The starting design is an antibody Fv set against a DUF2283 domain-containing protein from Chamaesiphon polymorphus. Nothing here rests on a binding measurement; every structure and outcome is a prediction.

Target sequence: MKVIYDPDKDILQITFVDTTVEETTQIAPGLVVDYDVDGHTIGLEITKASTKVDNPYAMCYVVGKANFDKPRPNEKN

Starting design: VH: QVQLQQSGAELVRPGTSVKVSCKASGYDFTDRVTEWIKQRPGQGLEWIGVILPADGDANYNEKFRVKATLTADKSSSTAYMQLSSLTSDDSAVYFCARGGFKYWGQGTLVTVSA VL: DIVMTQAAPSVPVTPGESVSISCRSSKSYVFSNGSYYLFWFLQRPGQSPQVLIYRASNRRSGVPDRFSGSGSGTAFTLRISRVEAEDVGVYYCMQLDEDGQTFGSGTRLEIK

This is the structural model for those sequences.
Amino acid sequence: MKVIYDPDKDILQITFVDTTVEETTQIAPGLVVDYDVDGHTIGLEITKASTKVDNPYAMCYVVGKANFDKPRPNEKN
Amino acid sequence: QVQLQQSGAELVRPGTSVKVSCKASGYDFTDRVTEWIKQRPGQGLEWIGVILPADGDANYNEKFRVKATLTADKSSSTAYMQLSSLTSDDSAVYFCARGGFKYWGQGTLVTVSA
Amino acid sequence: DIVMTQAAPSVPVTPGESVSISCRSSKSYVFSNGSYYLFWFLQRPGQSPQVLIYRASNRRSGVPDRFSGSGSGTAFTLRISRVEAEDVGVYYCMQLDEDGQTFGSGTRLEIK
């Protein structure tokens, strides 16, 4: 997964899979989704990203497991 | 096979409302947006708006914000467009399309006649 | 608001020739990777529109390679080489922007 923020254009781009785009759809103002030929989501672009995310210069990526019984709120990344 | 099936032609009087349906099949209706497009006789295409059935959020071309209301019924995989306060300017073919515009309905003719 | 202008309302063509259809936008809208959110559609007589080109130059699968899109900034072109009878219809450009989508006025391709 590749994440690029362009601060000059204020655009956050997320590529899930680097494959040929078949369809491009604006699903909400400034939120564009790319699909492959099989209809799988392969990318996402967010315009005016600084108005939509807290800090477009940083992201937190956490790998964990779902805890349907008892959350462990003190685990953070 | 993806298919969008629209309701039949409508002949209506000025000042009334009409509701056009668009039934989707062959894909996950709730996770893809449905677009609505107007085409007046002998004229070009005009985007009306879009709805995401998953949460019912709709976004409109400002020219249609008062005229059109978009809704969706997830259980029947059907999108709806209601046109209100009809005038002769509303006489057109109305298309639905899946977001990305790869798949289109067949169009619904709405005729507003006194 | 974006205005999409197709200056030629109609273009006559002889089968087998090539033709170009122009589209201009009042404002450009560019992906971070330099691509444009510009689409080309064909509406054949009595049919619903169909998308031919997205992102200014990408052909949708199943569209013949004699259709090609090009352009940048606010000026875009659809080129059709070796025009066939099935290419008759109205061609629309369309651009996404933050307010939604805007179609061009349309260019009718006619066989002489």
């Amino acid at each position: 997964m590749k994440v690029i923020y362009d601060p000059d254009k204020d655009i956050l781009q997320i590529t899930f899979v680097d494959t040929t785009v078949e369809e491009t759809t604006q699903i909400a103002p400034g939120l564009v989704v790319d699909y492959d030929v099989d209809g799988h989501t392969i990318g996402l672009e967010i315009t005016k990203a600084s108005t939509k995310v807290d800090n477009p210069y940083a992201m937190c990526y956490v790998v964990g497991k779902a805890n349907f019984d008892k959350p462990r709120p003190n685990e953070k990344n | 096979q993806v298919q969008l099936q629209q309701s039949g032609a409508e002949l209506v009087r000025p000042g009334t409302s009409v509701k056009v349906s668009c039934k989707a099949s062959g894909y996950d209706f709730t996770d893809r947006v449905t677009e609505w497009i107007k085409q007046r006789p002998g004229q070009g295409l005009e985007w009306i708006g879009v709805i995401l059935p998953a949460d019912g959020d709709a976004n409109y071309n400002e020219k249609f914000r008062v005229k059109a209301t978009l809704t969706a019924d997830k259980s029947s995989s059907t999108a709806y467009m209601q046109l209100s306060s009809l005038t002769s300017d509303d006489s057109a073919v109305y298309f639905c399309a899946r977001g990305g515009f790869k798949y289109w309905g067949q169009g619904t003719l709405v005729t507003v006649s006194a | 608001d974006i205005v999409m202008t197709q200056a030629a309302p109609s273009v006559p063509v002889t089968p087998g020739e090539s033709v170009s259809i122009s589209c201009r936008s009042s404002k450009s809208y560019v992906f971070s990777n330099g691509s444009y959110y510009l689409f080309w559609f064909l509406q054949r007589p009595g049919q619903s529109p169909q998308v031919l080109i997205y992102r200014a130059s990408n052909r949708r699968s199943g569209v013949p390679d004699r259709f090609s899109g090009s352009g940048s900034g606010t000026a875009f072109t659809l080129r059709i080489s070796r025009v066939e009878a099935e290419d008759v219809g109205v061609y629309y450009c369309m651009q996404l922007d933050e307010d939604g989508q805007t179609f061009g006025s349309g260019t009718r391709l006619e066989i002489k």

Residues are numbered sequentially along each chain. HC and LC mark the binder's heavy and light chains, and unprefixed residues belong to the target.

The Fv sits over the stretch from Val21 to Pro29 and its neighboring strands. HC Arg32, HC Arg98 and HC Lys102 form salt bridges with Glu22 or Glu23, while the backbones of both CDR3 loops hydrogen-bond to Thr25 or Gln26. CDR-L1 covers Val32 and Glu45, LC Arg55 pairs with Asp34, and LC Glu98 pairs with Lys48. Each design is compared with the baseline, the best design up to that point.

## Design 1

HC Val33→Pro + LC Phe31→Ile makes the modelled interaction stronger. In CDR-H1, proline packs on Ile27 as valine did. In CDR-L1, isoleucine gives up the ring's contacts with Val32 and Glu45 and only grazes Ile11. Elsewhere, HC Arg32 gains a hydrogen bond to Tyr35 and HC Leu52 reaches Ala28, though other contacts lapse. Neither mutation can be credited alone, and both enter the baseline.

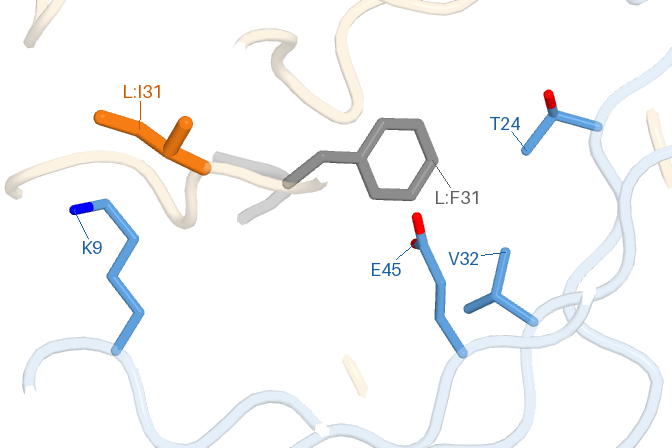
LC Phe31→Ile near Lys9, Val32 and Glu45, with the old side chain gray, the new one orange and target residues blue. These views use one predicted model apiece and draw its polar contacts as dashes; the text counts only contacts that most of the models share.

## Design 2

With HC Gly99→Glu + LC Tyr54→Glu, the modelled interaction gets much weaker. The CDR-H3 glycine had a backbone hydrogen bond to Thr25, and the framework tyrosine lay against Glu22, Glu23 and Thr24. No reliable pose emerges, but repulsion between the added carboxylates and this acidic patch is a plausible cause.

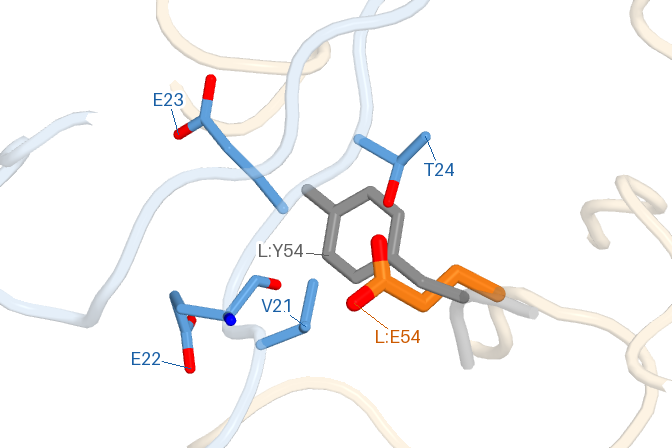
LC Tyr54→Glu beside Val21, Glu22, Glu23 and Thr24.

## Design 3

LC Val30→Glu strengthens the modelled interaction. This CDR-L1 valine hardly reached Ile11, whereas glutamate packs against Lys9 and forms a salt bridge with it. Giving an underused position a complementary charge probably accounts for the gain. The mutation joins the baseline.

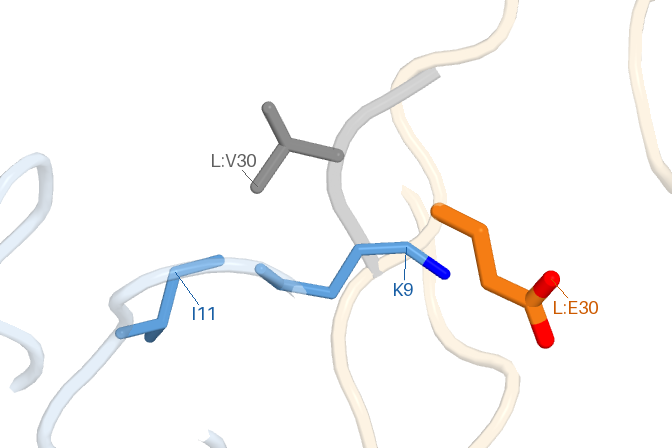
LC Val30→Glu with Lys9 and Ile11.

## Design 4

The mutation LC Arg55→His leaves the modelled interaction weaker. Histidine keeps this CDR-L2 position's packing and hydrogen bond with Thr24, but loses the salt bridges to Asp34 and Glu45. Shorter and mostly uncharged, it seems unable to serve the two carboxylates.

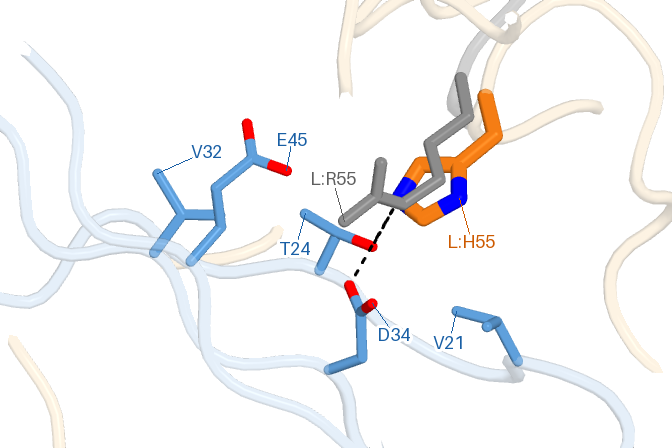
LC Arg55→His among Thr24, Asp34 and Glu45.

## Design 5

HC Leu52→Asn + LC Gln101→Tyr weakens the modelled interaction. In CDR-H2, asparagine trades packing on Ala28 for a hydrogen bond to the Ile27 backbone. In CDR-L3, tyrosine bonds to the backbone of Gln26, a residue glutamine only brushed. The Thr25 backbone bond shifts from HC Gly99 to HC Gly100. The new bonds may not repay the lost nonpolar contact, but the two effects cannot be separated.

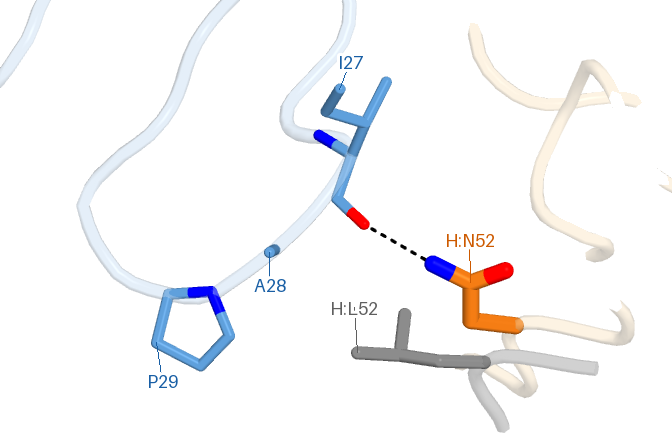
HC Leu52→Asn next to Ile27, Ala28 and Pro29.

## Design 6

For HC Arg98→Phe + LC Glu30→Arg, the modelled interaction is far weaker. The old residues formed salt bridges with Glu23 and Lys9, respectively. Both pairings are removed, and a positive charge goes where it could repel Lys9. The complex cannot be placed with confidence, so this explanation rests on chemistry alone.

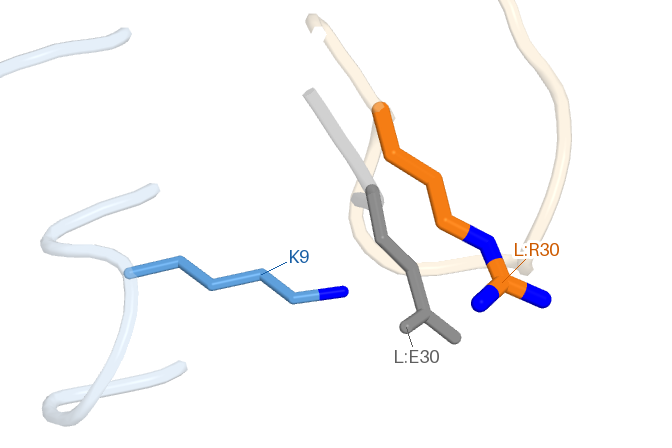
LC Glu30→Arg beside Lys9.

## Design 7

HC Pro33→Ile + LC Glu98→Tyr sharply weakens the modelled interaction. Isoleucine retains the Ile27 contact. In CDR-L3, tyrosine still packs on Pro29, Gly30 and Lys48, but loses glutamate's hydrogen bond to Thr47 and turns its Lys52 salt bridge into a hydrogen bond. The missing charge is a likely contributor, although the HC mutation may also matter.

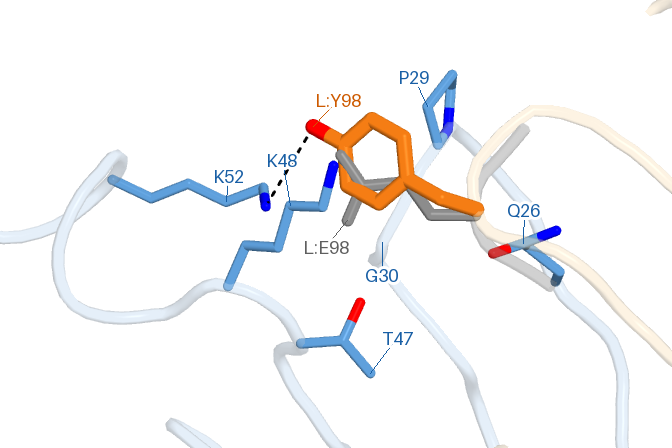
LC Glu98→Tyr near Pro29, Thr47, Lys48 and Lys52.

## Design 8

After LC Leu96→Phe + LC Glu98→Gly, the modelled interaction becomes much weaker. Phenylalanine extends this CDR-L3 position's packing from Gln26 to Thr24 and Val32. Glycine loses the contacts with Thr47, Lys48 and Lys52, and could also loosen the loop. The added packing apparently cannot make up for those losses.

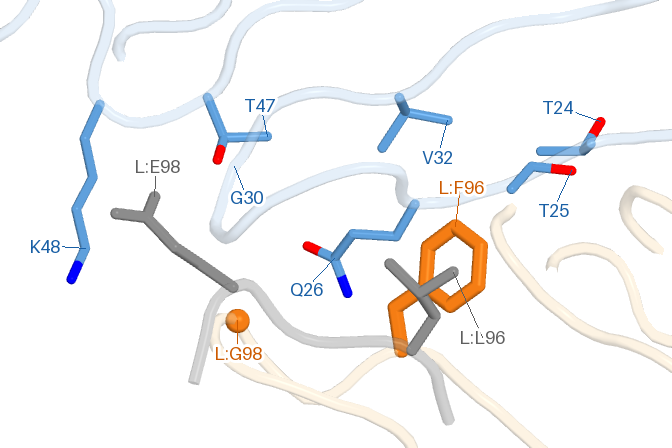
LC Leu96→Phe + LC Glu98→Gly near Thr24, Gln26, Val32, Thr47 and Lys48.

## Design 9

LC Leu96→Phe alone leaves the modelled interaction about the same. The ring keeps Gln26 and adds Val32, while LC Tyr37 stops packing on Glu45. Since phenylalanine is tolerated, the previous drop points to LC Glu98→Gly. The baseline keeps leucine.

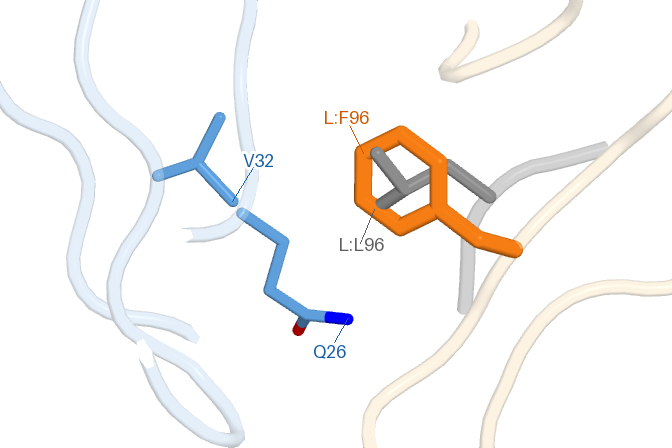
LC Leu96→Phe with Gln26 and Val32.

## Design 10

With LC Glu30→Ile, the modelled interaction weakens. Isoleucine forms no salt bridge and makes only glancing contact with Lys9. Valine also fared worse than glutamate here, suggesting that charge is more useful than nonpolar bulk.

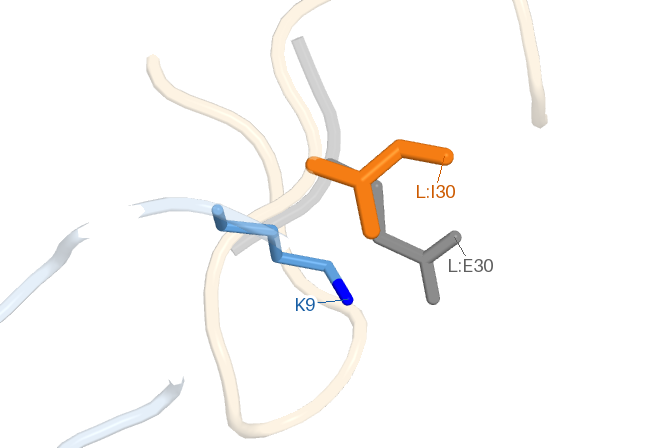
LC Glu30→Ile next to Lys9.

## Design 11

LC Tyr54→Ile gives a stronger modelled interaction. Isoleucine keeps the packing on Glu22 and Glu23 and exchanges Thr24 for Val21. Nearby, LC Tyr37 picks up Thr24, and across the interface HC Leu52 reaches Ile27. A compact nonpolar side chain may fit better against Val21 and the glutamates' carbon chains. The mutation is carried into the baseline.

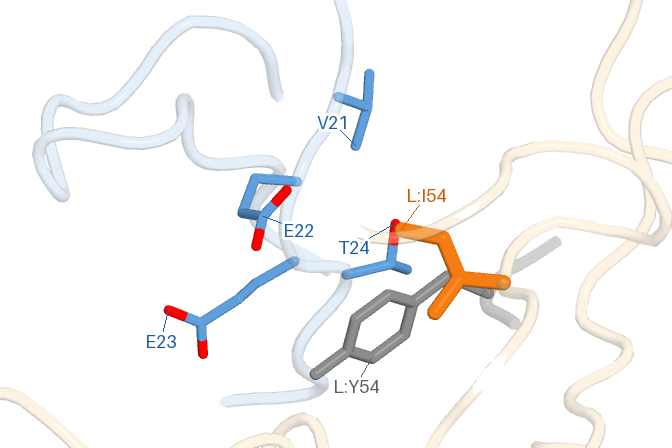
LC Tyr54→Ile against Val21, Glu22, Glu23 and Thr24.

## Design 12

LC Ser61→Thr makes little difference to the modelled interaction. Threonine preserves both backbone and side-chain hydrogen bonds from this CDR-L2 position to Glu22 and adds packing on Val37. Either small hydroxyl residue seems adequate, and serine stays.

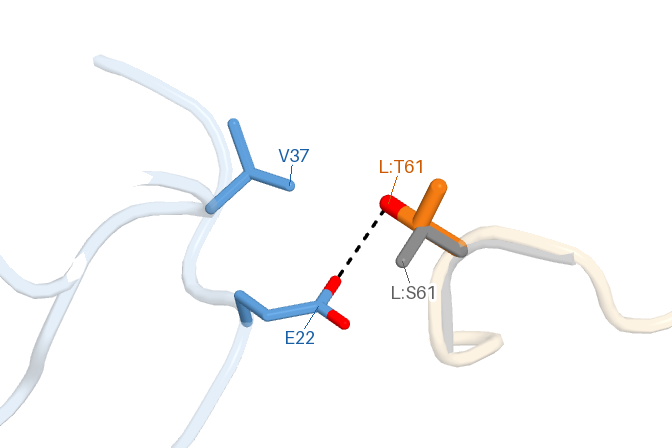
LC Ser61→Thr with Glu22 and Val37.

## Design 13

The change LC Arg55→Ser produces a weaker modelled interaction. Serine scarcely reaches Thr24, and the Val21 packing and salt bridges to Asp34 and Glu45 disappear. A new hydrogen bond from LC Asn58 to the Val21 backbone does not compensate. As with histidine, the likely deficit is a long, positive side chain.

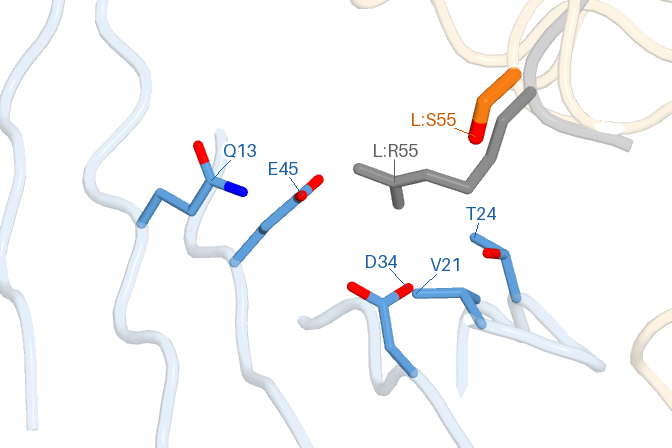
LC Arg55→Ser near Val21, Thr24, Asp34 and Glu45.

## Design 14

HC Gly99→Glu + LC Ile54→Leu makes the modelled interaction far weaker. Leucine touches the same residues as isoleucine. Glutamate, however, loses the Thr25 backbone bond and brings its charge close to Glu23, whose salt bridge with HC Arg98 breaks. HC Gly99→Glu is the likelier cause, as in design 2 it also accompanies a large drop, but it is never tested alone.

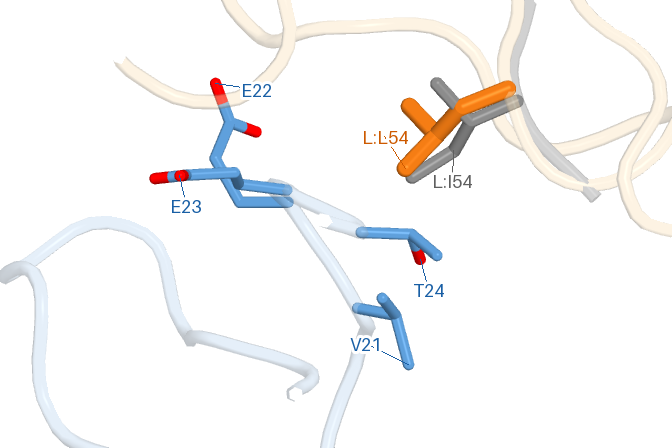
LC Ile54→Leu beside Val21, Glu22, Glu23 and Thr24.

## Design 15

With HC Lys102→Val, the modelled interaction is essentially unchanged. This CDR-H3 position keeps its packing on Glu23 but loses Glu22, salt bridge included. That bridge appears dispensable, perhaps because LC Ser61 also engages Glu22 or because small gains elsewhere offset it. Lysine stays in the baseline.

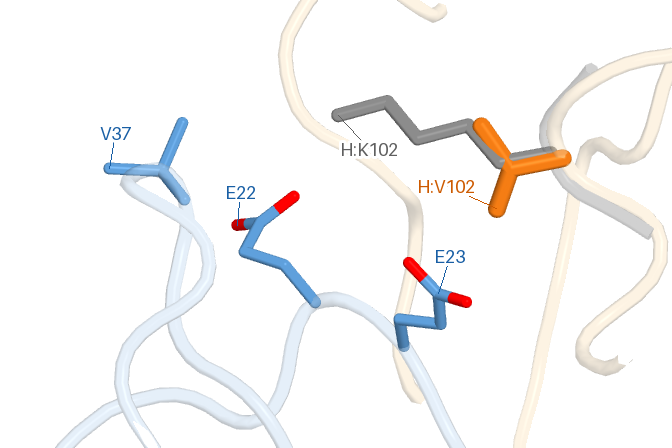
HC Lys102→Val near Glu22, Glu23 and Val37.

## Design 16

HC Arg32→Tyr + LC Glu98→Asn greatly weakens the modelled interaction. In CDR-H1, tyrosine keeps the packing on Tyr35 but cannot form the Glu23 salt bridge. Asparagine retains Thr47 and Lys48 and adds a backbone hydrogen bond with Gly30, yet loses Pro29 and the Lys52 bridge. Either lost charge pair could contribute.

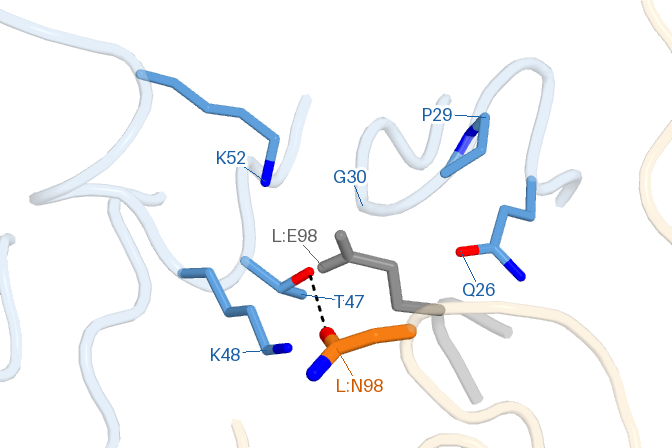
LC Glu98→Asn among Gly30, Thr47, Lys48 and Lys52.

## Design 17

LC Tyr37→Asn results in a weaker modelled interaction. The CDR-L1 tyrosine packed on Thr24, Val32 and Thr47 while hydrogen-bonding to Glu45. Asparagine only skims Thr24 and Val32, and is probably too short to fill the space or reach Glu45.

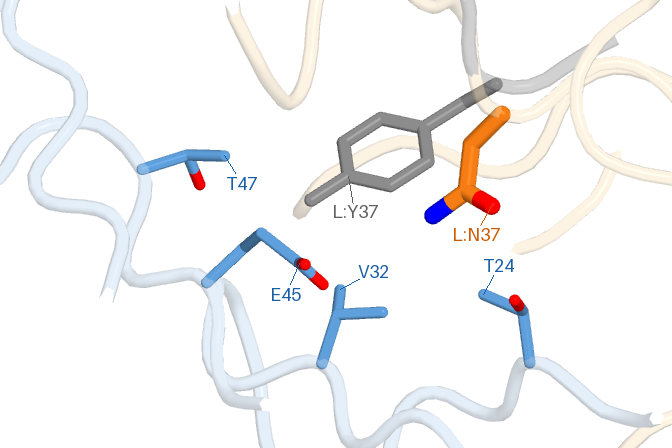
LC Tyr37→Asn with Thr24, Val32, Glu45 and Thr47.

## What the predictions favor

The best design overall is design 11, carrying HC Val33→Pro + LC Val30→Glu + LC Phe31→Ile + LC Tyr54→Ile. Its modelled interaction is much stronger than the starting design's, and its interface is predicted with confidence.

Final design: VH: QVQLQQSGAELVRPGTSVKVSCKASGYDFTDRPTEWIKQRPGQGLEWIGVILPADGDANYNEKFRVKATLTADKSSSTAYMQLSSLTSDDSAVYFCARGGFKYWGQGTLVTVSA VL: DIVMTQAAPSVPVTPGESVSISCRSSKSYEISNGSYYLFWFLQRPGQSPQVLIIRASNRRSGVPDRFSGSGSGTAFTLRISRVEAEDVGVYYCMQLDEDGQTFGSGTRLEIK

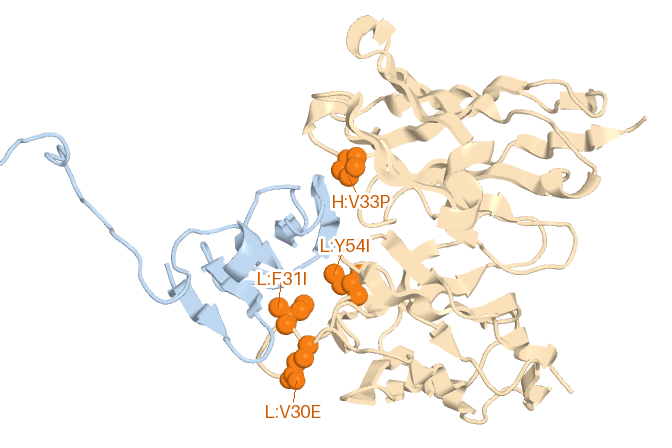
The final complex, with the target pale blue, the binder pale orange and side chains that differ from the start as orange spheres.

The predictions favor matching charges around a snugly packed center. Single mutations support arginine at LC 55 for Asp34 and Glu45, tyrosine at LC 37 over Thr24 and Val32, and isoleucine at LC 54 against Val21, Glu22 and Glu23. They also support glutamate at LC 30 beside Lys9, although the final model shows packing there without the salt bridge.

Paired mutations argue for keeping LC Glu98 near Thr47, Lys48 and Lys52, since every design replacing it has a much weaker modelled interaction. Less directly, they favor HC Arg32 and HC Arg98 facing Glu23, glycine at HC 99 against Thr25, and nonpolar residues at HC 33 and HC 52 over Ile27 and Ala28. LC 61, LC 96 and HC 102 tolerate the substitutions tried, without predicted gain.

The models argue against adding acidic side chains near Glu22 and Glu23, removing the acids that face the target's lysines, and shortening LC Arg55 or LC Tyr37.